Client: What is the target, and where does the binder sit?

Consultant: It is a lytic transglycosylase domain-containing protein from Sinimarinibacterium sp. CAU 1509, possibly just one domain of it. The site spans exposed strands and their neighbouring helices and loops. Every structure and outcome here is computed, and none is measured in an assay.

Client: The target sequence is MPVSGCAAMSTRRWVLSRLAGLVLSCWPVLPAHAGAIEDAATAAGVDPLVVRAIVITESRGHPWTVNVNGEPFFLASKADAVNLIRRIHYEPWMVRVVEPGKKPVRYFFRTEADATEATRELPKKSYSIRKIDDRMIDIGLMQINLHYHGDQMRSLDEAFSPSWNLSYGSKFLASLVARHGSVTTAIGYYNASTAARRAQYSAKVLSTYRRLKNRRS

The starting minibinder is MKRWVRLPLDMSPSEKLRLLRKLYDRGINLDITSDGRVYVNGGRGRAFRRDDYLYVEVSDEVYDIIKS

Structure prediction before any mutation:
């Protein structure tokens, strides 16, 4: 299982992005990072199964996950994930194209004028154009926000690493547990924008947690 | 087999998007950044500028798609 090569190597990717080329993704399902999750959660003083449930909810266990303004990208490598973030820094205008029978594709442009021109010949209602809000970029296994936590990151390479990402996310969860006195409430605040969304998120994570706990028996 | 394909440096954004989408429909992810870097299916490709063109090293398959 140690070989990252999956070079054999035509595997359907379940989430289409501009990175959907022929690169074969070989992410192991669910058991991935078990030791790293245990270590990070234990060091932070939180339940490892809760942390795993959050990892599944946030990134489905894919360490090279980047969420851009609510839209997930599951990239094949750390280098690809870092490159996407750097690309968005210089080319923040995203064109999202959806055609019948095809998966959505995202393209990036430096200016609004370029993005607008790029879509000139596309059918109406087949695309959207928006400027990426760089405050709404989350990265890695636990989806750490780049804007609000970036000063705690020595580099993007470190921030994507499973060890750093899991450690930081677990400590953040621990701080929420300490603040709110309830794991259920803390989980909601992990995702936290509104009370309704916190409740929905907490229910989703706890549902996953219960499934994980039952399989251990 | 590798070959060099010639692309205009002043390709408009709509022409670029049309080309990228034609390739994508055939399973080829060609990505040309605004500063002229080229990626083919995620891997950094060889490219150079000469006169008013960007020359990109591609496979025969990609070349034929671009020219079709």
């Amino acid at each position: 299982m140690p070989v990252s090569g999956c070079a054999a190597m035509s595997t359907r990717r379940w989430v289409l992005s501009r990175l959907a080329g022929l690169v074969l993704s070989c992410w192991p399902v669910l058991p991935a990072h078990a030791g790293a999750i245990e270590d990070a959660a234990t060091a932070a003083g939180v339940d490892p199964l809760v942390v795993r449930a959050i990892v599944i909810t946030e990134s489905r266990g894919h360490p090279w996950t980047v969420n851009v303004n609510g839209e997930p990208f599951f990239l094949a490598s750390k280098a690809d994930a870092v490159n996407l973030i750097r690309r968005i820094h210089y080319e923040p205008w995203m064109v999202r194209v959806v055609e019948p029978g095809k998966k959505p594709v995202r393209y990036f442009f430096r200016t609004e004028a370029d993005a607008t021109e790029a879509t000139r010949e596309l059918p109406k209602k087949s695309y959207s154009i928006r400027k990426i809000d760089d405050r709404m970029i989350d990265i890695g296994l636990m989806q750490i926000n780049l804007h609000y936590h970036g000063d705690q990151m020595r580099s993007l390479d470190e921030a994507f690493s499973p060890s750093w990402n899991l450690s930081y996310g677990s400590k953040f969860l621990a701080s929420l547990v300490a603040r709110h006195g309830s794991v259920t409430t803390a989980i909601g605040y992990y995702n936290a924008s509104t009370a309704a969304r916190r409740a929905q998120y907490s229910a989703k994570v706890l549902s996953t947690y219960r499934r994980l706990k039952n399989r251990r028996s | 087999m590798k070959r060099w394909v010639r692309l205009p440096l002043d390709m408009s954004p709509s022409e670029k998007l049309r080309l990228l989408r034609k390739l994508y429909d055939r399973g080829i992810n060609l990505d040309i950044t605004s500063d002229g870097r080229v990626y083919v299916n995620g891997g950094r490709g060889r490219a150079f500028r000469r006169d008013d063109y960007l020359y990109v090293e591609v496979s025969d398959e990609v070349y034929d798609i671009i020219k079709s």

Each mutant is made from the best design so far, the incumbent, and compared with it. Binder Leu17, in the first helix, rests against target Tyr107, Ala118 and Leu122. Does Leu17 to Phe impair predicted binding?

Consultant: Yes, it is impaired, and the mutant has no reliable placement on the target. The ring is probably too bulky for that space.

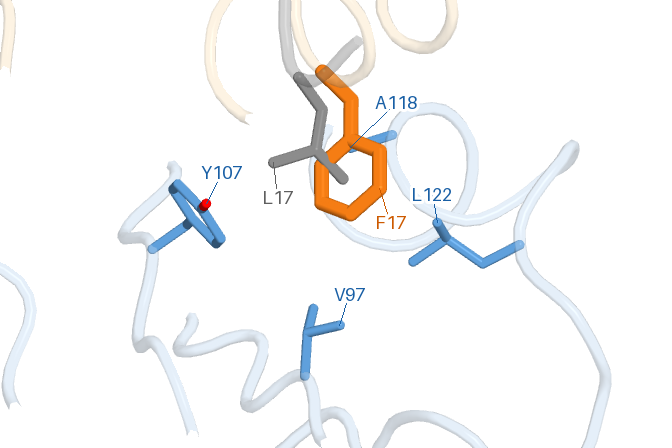
Leu17 to Phe, laid onto the earlier pose near target Val97, Tyr107, Ala118 and Leu122, with the old side chain gray, the new one orange and the target's residues blue. These views use one predicted model apiece and draw its polar contacts as dashes; the text follows the consensus of the predictions, so the two can differ.

Client: Binder Arg44, in a loop, has no lasting target contact. What happens to computed affinity with Arg44 to Leu?

Consultant: It holds about steady, so the incumbent stays. The pose shifts, but leucine finds no stable partner either.

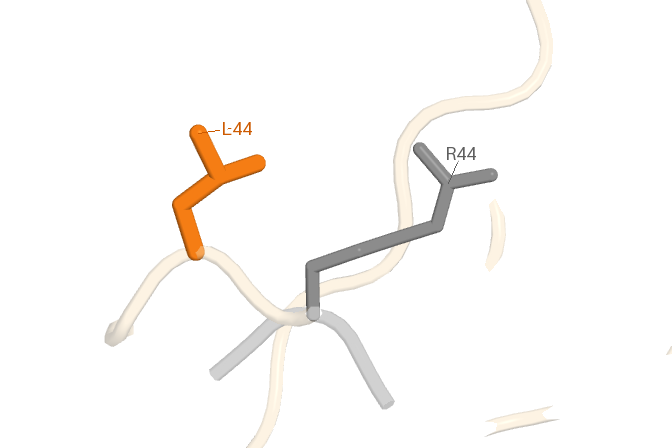
Arg44 to Leu, with no target residue close enough to draw.

Client: Binder Asp35, another loop residue, also lacks steady contact. What verdict would you give Asp35 to Asn?

Consultant: Neutral; predicted binding is about flat, and the change is dropped. Asparagine stays unengaged, while a shifted pose puts binder Asp25 near the like charge of target Glu99.

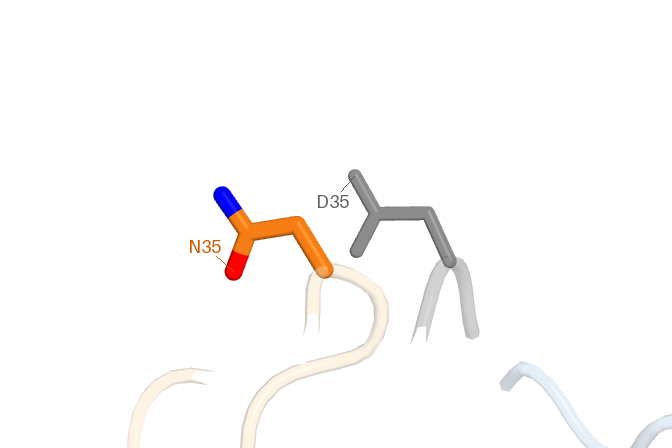
Asp35 to Asn, with no target residue within drawing range.

Client: In the binder's helix, Arg21 salt-bridges target Glu99 and lies against Tyr107 and Leu122, while Asp25 grazes target Lys102. Do Arg21 to Leu and Asp25 to Ser compromise recognition?

Consultant: No, modelled recognition improves, and both are carried forward. In a shifted pose, Leu21 nestles against target Val97, Tyr107 and Leu122, and Ser25 makes a backbone hydrogen bond with Lys102. Binder Tyr24 gains a hydrogen bond to the target's Lys103 backbone. Leucine plausibly suits this greasy patch, and serine removes an acid near Glu99, but neither gets separate credit.

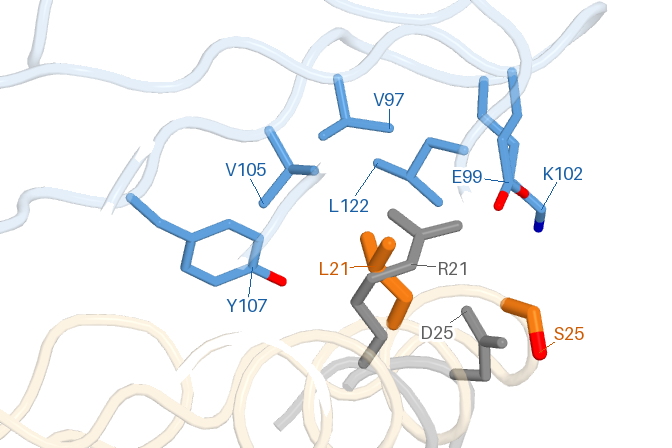
Arg21 to Leu and Asp25 to Ser, beside target Val97, Glu99, Lys102, Tyr107 and Leu122.

Client: Binder Ser14, early in the helix, hydrogen-bonds to target Glu117 and sits against Ala118. Does the Ser14 to Asn mutant bind more tightly than the incumbent?

Consultant: No, far less tightly, by prediction. The pose moves, and asparagine trades the Glu117 hydrogen bond for one to Ala118's backbone. There may be room only for a small side chain where these helices meet.

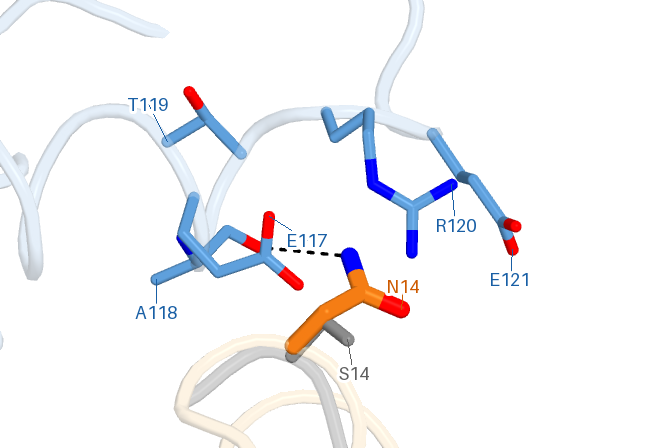
Ser14 to Asn, with the old binder laid onto the new pose near target Glu117, Ala118 and Arg120.

Client: Besides its Lys103 bond, binder Tyr24 touches target Glu99, Lys102 and Val105. Binder Thr33, on a strand, leans on target Arg87. With Tyr24 to Leu and Thr33 to Glu, do we lose affinity?

Consultant: Yes, predicted affinity falls sharply, and no dependable pose emerges. Leucine's side chain cannot hydrogen-bond to Lys103, which may matter, though the glutamate could also be responsible.

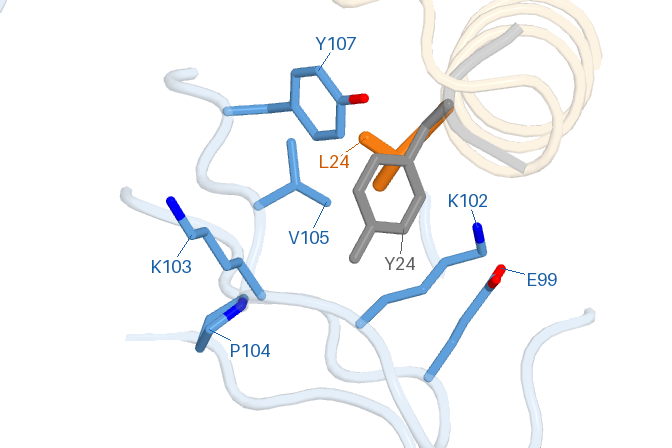
Tyr24 to Leu, laid onto the earlier pose near target Glu99, Lys102, Lys103 and Val105.

Client: Does Tyr24 to Arg, replacing that same ring between target Glu99 and Val105, impair binding?

Consultant: No, it improves predicted binding and becomes the incumbent. Arginine keeps the Lys103 backbone bond and the Val105 contact, and adds a salt bridge to Glu99. Its long stem and charged, hydrogen-donating tip seem to suit all these partners at once.

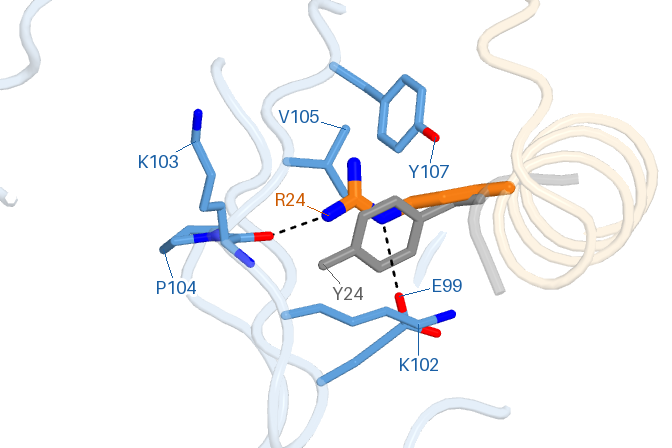
Tyr24 to Arg, among target Glu99, Lys103 and Val105.

Client: Binder Ser25 now only brushes target Lys102, and Arg37, on a binder strand, has no steady partner. What happens to affinity with Ser25 to Asp and Arg37 to Ile?

Consultant: Computed affinity falls, so neither is kept. Asp25 salt-bridges Lys102 and Ile37 stays unengaged, but binder Leu21 loses target Tyr107, and binder Ser14 loses a hydrogen bond to target Arg120. Those losses may outweigh the new bridge.

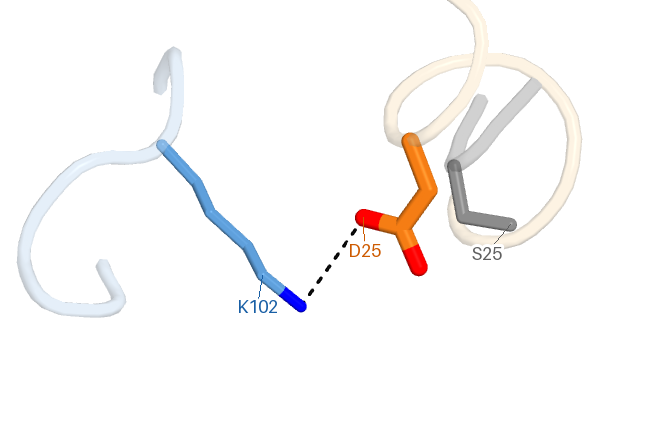
Ser25 to Asp, next to target Lys102.

Client: Binder Ser25 is by target Lys102, Thr33 rests on Arg87, and Asp35 now skims Tyr90. What is your verdict on Ser25 to Asp, Thr33 to Ser and Asp35 to Asn together?

Consultant: Unfavourable; predicted binding goes down. Asp25 bridges to Lys102 again but also approaches Glu99's negative charge. Ser33 hardly reaches Arg87, Asn35 has no stable contact, and the shifted pose takes binder Leu17 and Leu21 off target Tyr107. Both mutants restoring Asp25 lose, which casts suspicion on the acid without isolating it.

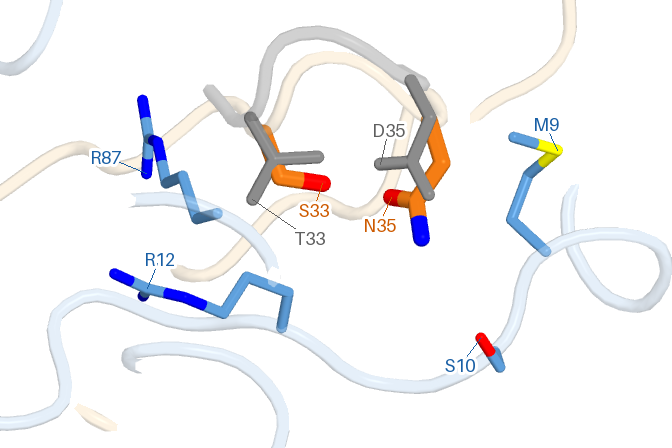
Thr33 to Ser and Asp35 to Asn, with the old binder laid onto the new pose near target Met9, Ser10, Arg12 and Arg87.

Client: Binder Arg18, in the helix, pairs with target Glu121, Arg24 holds Glu99, Lys103 and Val105, and Leu30, on a strand, grazes Tyr107. Do Arg18 to Lys, Arg24 to Met and Leu30 to Ile compromise recognition?

Consultant: Yes, modelled recognition is badly compromised. Lys18 preserves its salt bridge, but Met24 retains only Val105, Ile30 loses touch, and the pose shifts. The missing polar contacts at position 24 are a likely cause, though not separable here.

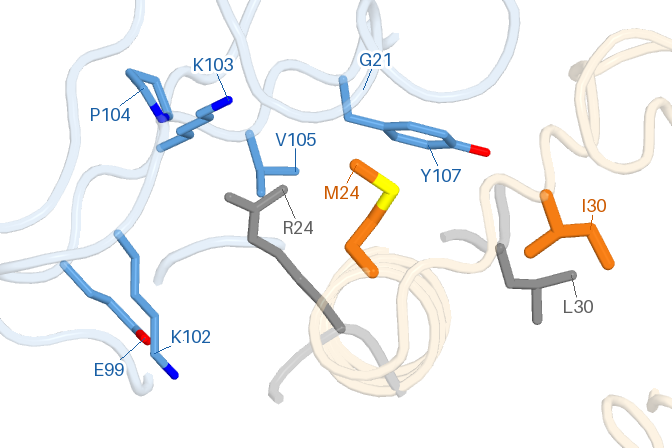
Arg24 to Met and Leu30 to Ile, near target Glu99, Lys103, Val105 and Tyr107.

Client: Binder Ser12, in a loop, brushes target Glu117, Leu30 brushes Tyr107, and Thr33 lies on Arg87. Does a mutant with Ser12 to Thr, Leu30 to Met and Thr33 to Ser bind more tightly than the incumbent?

Consultant: Yes, it is predicted to, and all three are carried forward. Each keeps much the same contact. Elsewhere, binder Asp35 settles against target Tyr90 and binder Tyr39 against Arg87, while Ser14 loses hydrogen bonds to target Glu117 and Arg120. These contacts don't clearly explain the gain.

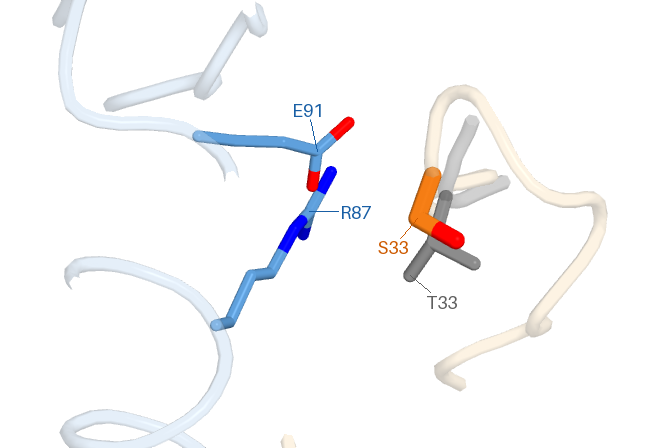
Thr33 to Ser, beside target Arg87 and Glu91.

Client: Binder Leu17 now sits against target Tyr107 and Ala118, Met30 skims Tyr107, and Ser33 meets Arg87. If we make Leu17 to Ile, Met30 to Glu and Ser33 to Asp, do we lose affinity?

Consultant: Yes, computed affinity drops steeply. Ile17 keeps the same neighbours, Glu30 has no steady contact, and Asp33 touches Arg87 without a salt bridge. Binder Ser14 loses target Ala118, and binder Asp31 loses Tyr107. Isoleucine's branching may fit the helix poorly, or acids flanking Asp31 may unsettle the strand.

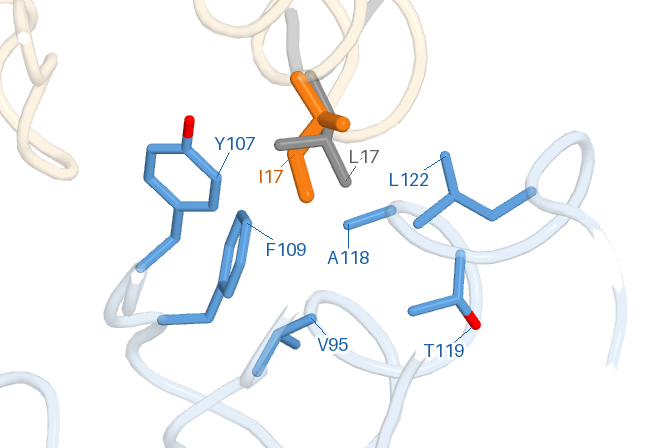
Leu17 to Ile, surrounded by target Tyr107, Phe109, Ala118 and Leu122.

Client: Binder Arg24 still engages target Glu99, Lys103 and Val105. Does Arg24 to Met alone impair binding?

Consultant: Yes, predicted binding is severely impaired. Methionine touches Glu99 and Val105 but forms neither the salt bridge nor the backbone hydrogen bond. With the change isolated, the inference is firmer: this position needs a polar tip as well as length.

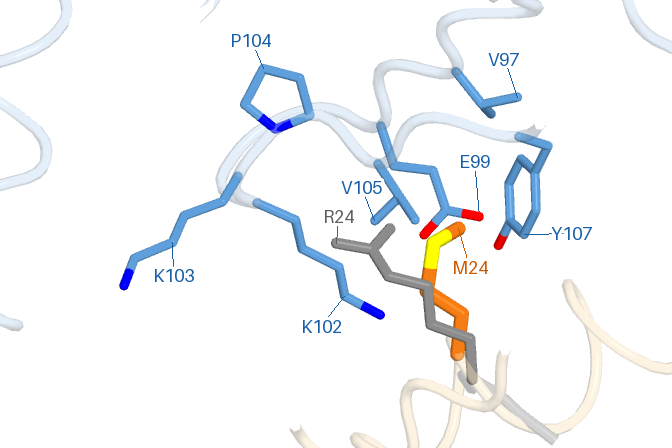
Arg24 to Met, among target Glu99, Lys103 and Val105.

Client: Binder Arg44 now lightly touches target Asp80 and Asn83. What happens to affinity with Arg44 to Leu in this incumbent?

Consultant: Predicted affinity rises, and the change is kept. Leucine makes the same faint contacts, while binder Leu17 gains target Thr119 and binder Asp31 hydrogen-bonds to the target's Phe108 backbone. The same change was neutral earlier, so its benefit seems indirect and dependent on the surrounding design.

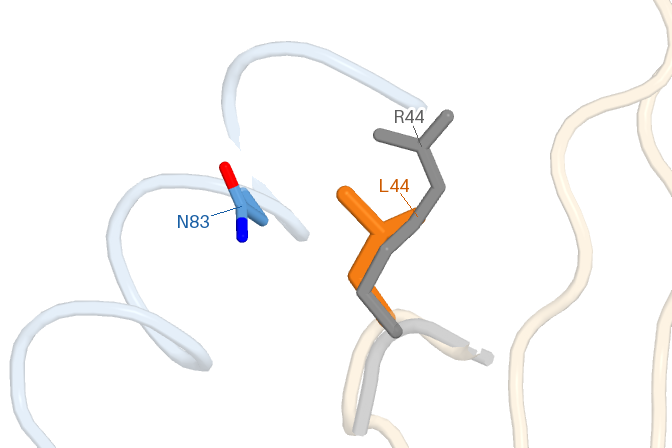
Arg44 to Leu, near target Asn83.

Client: In the binder's loops, Asp35 currently has no steady contact and Gly43 grazes target Asp80. What verdict would you give Asp35 to Asn with Gly43 to Arg?

Consultant: Unfavourable; computed binding goes down, and the incumbent stays. Asn35 meets target Tyr90 and Arg43 salt-bridges Asp80, but binder Leu17 loses Thr119, Leu21 loses Val97, and Asp31 loses its Phe108 bond. Gains at the rim may come at the centre's expense.

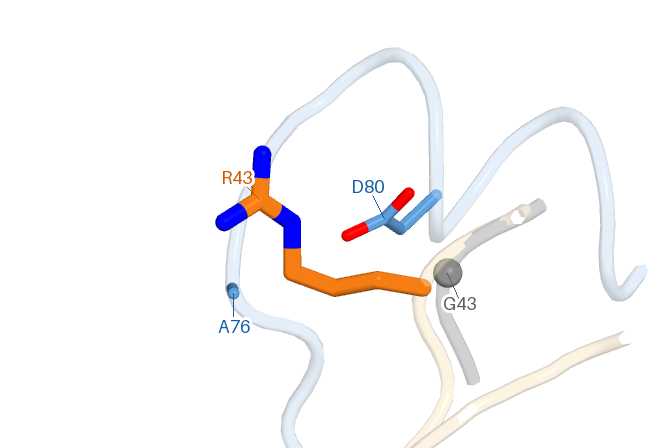
Gly43 to Arg, beside target Ala76 and Asp80.

Client: Which design comes out best overall?

Consultant: The one carrying Ser12 to Thr, Arg21 to Leu, Tyr24 to Arg, Asp25 to Ser, Leu30 to Met, Thr33 to Ser and Arg44 to Leu. It is predicted to bind far better than the start, with a confidently modelled interface.

Its sequence is MKRWVRLPLDMTPSEKLRLLLKLRSRGINMDISSDGRVYVNGGLGRAFRRDDYLYVEVSDEVYDIIKS

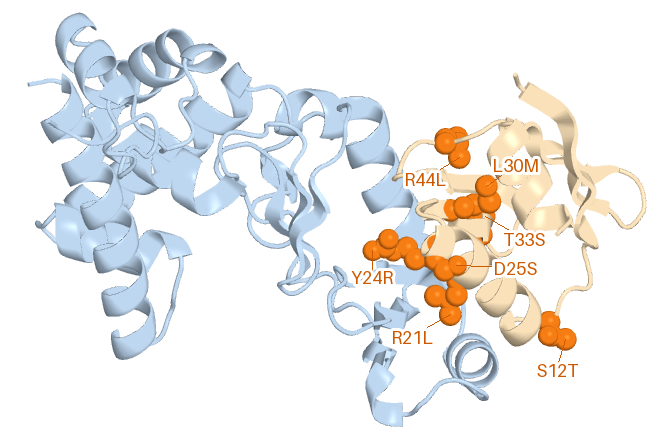
The final complex, with the target pale blue, the binder pale orange and side chains that differ from the start as orange spheres.

Client: So what does this target want from a binder?

Consultant: The predictions favour a helix laying leucines at binder positions 17, 20 and 21 around target Tyr107. Near one end, Pro13 and a small Ser14 meet target Glu117, and a positive charge at 18 pairs with Glu121. At the other, they favour Arg24, which hydrogen-bonds to the target's Lys103 backbone and rests on Val105, although its Glu99 bridge is absent from the final model. Along the binder's strands and their connecting loop, Asp31 pairs with target Arg87 and bonds to Phe108's backbone, Ser33 and Tyr39 lie against Arg87, and Ser34 hydrogen-bonds to Glu91.

They disfavour phenylalanine at 17, asparagine at 14 and a nonpolar side chain at 24. Acids at 25, 30 or 33 are also suspect, though each came with other changes. A new salt bridge at the rim seems a poor trade when central hydrophobic contacts are lost.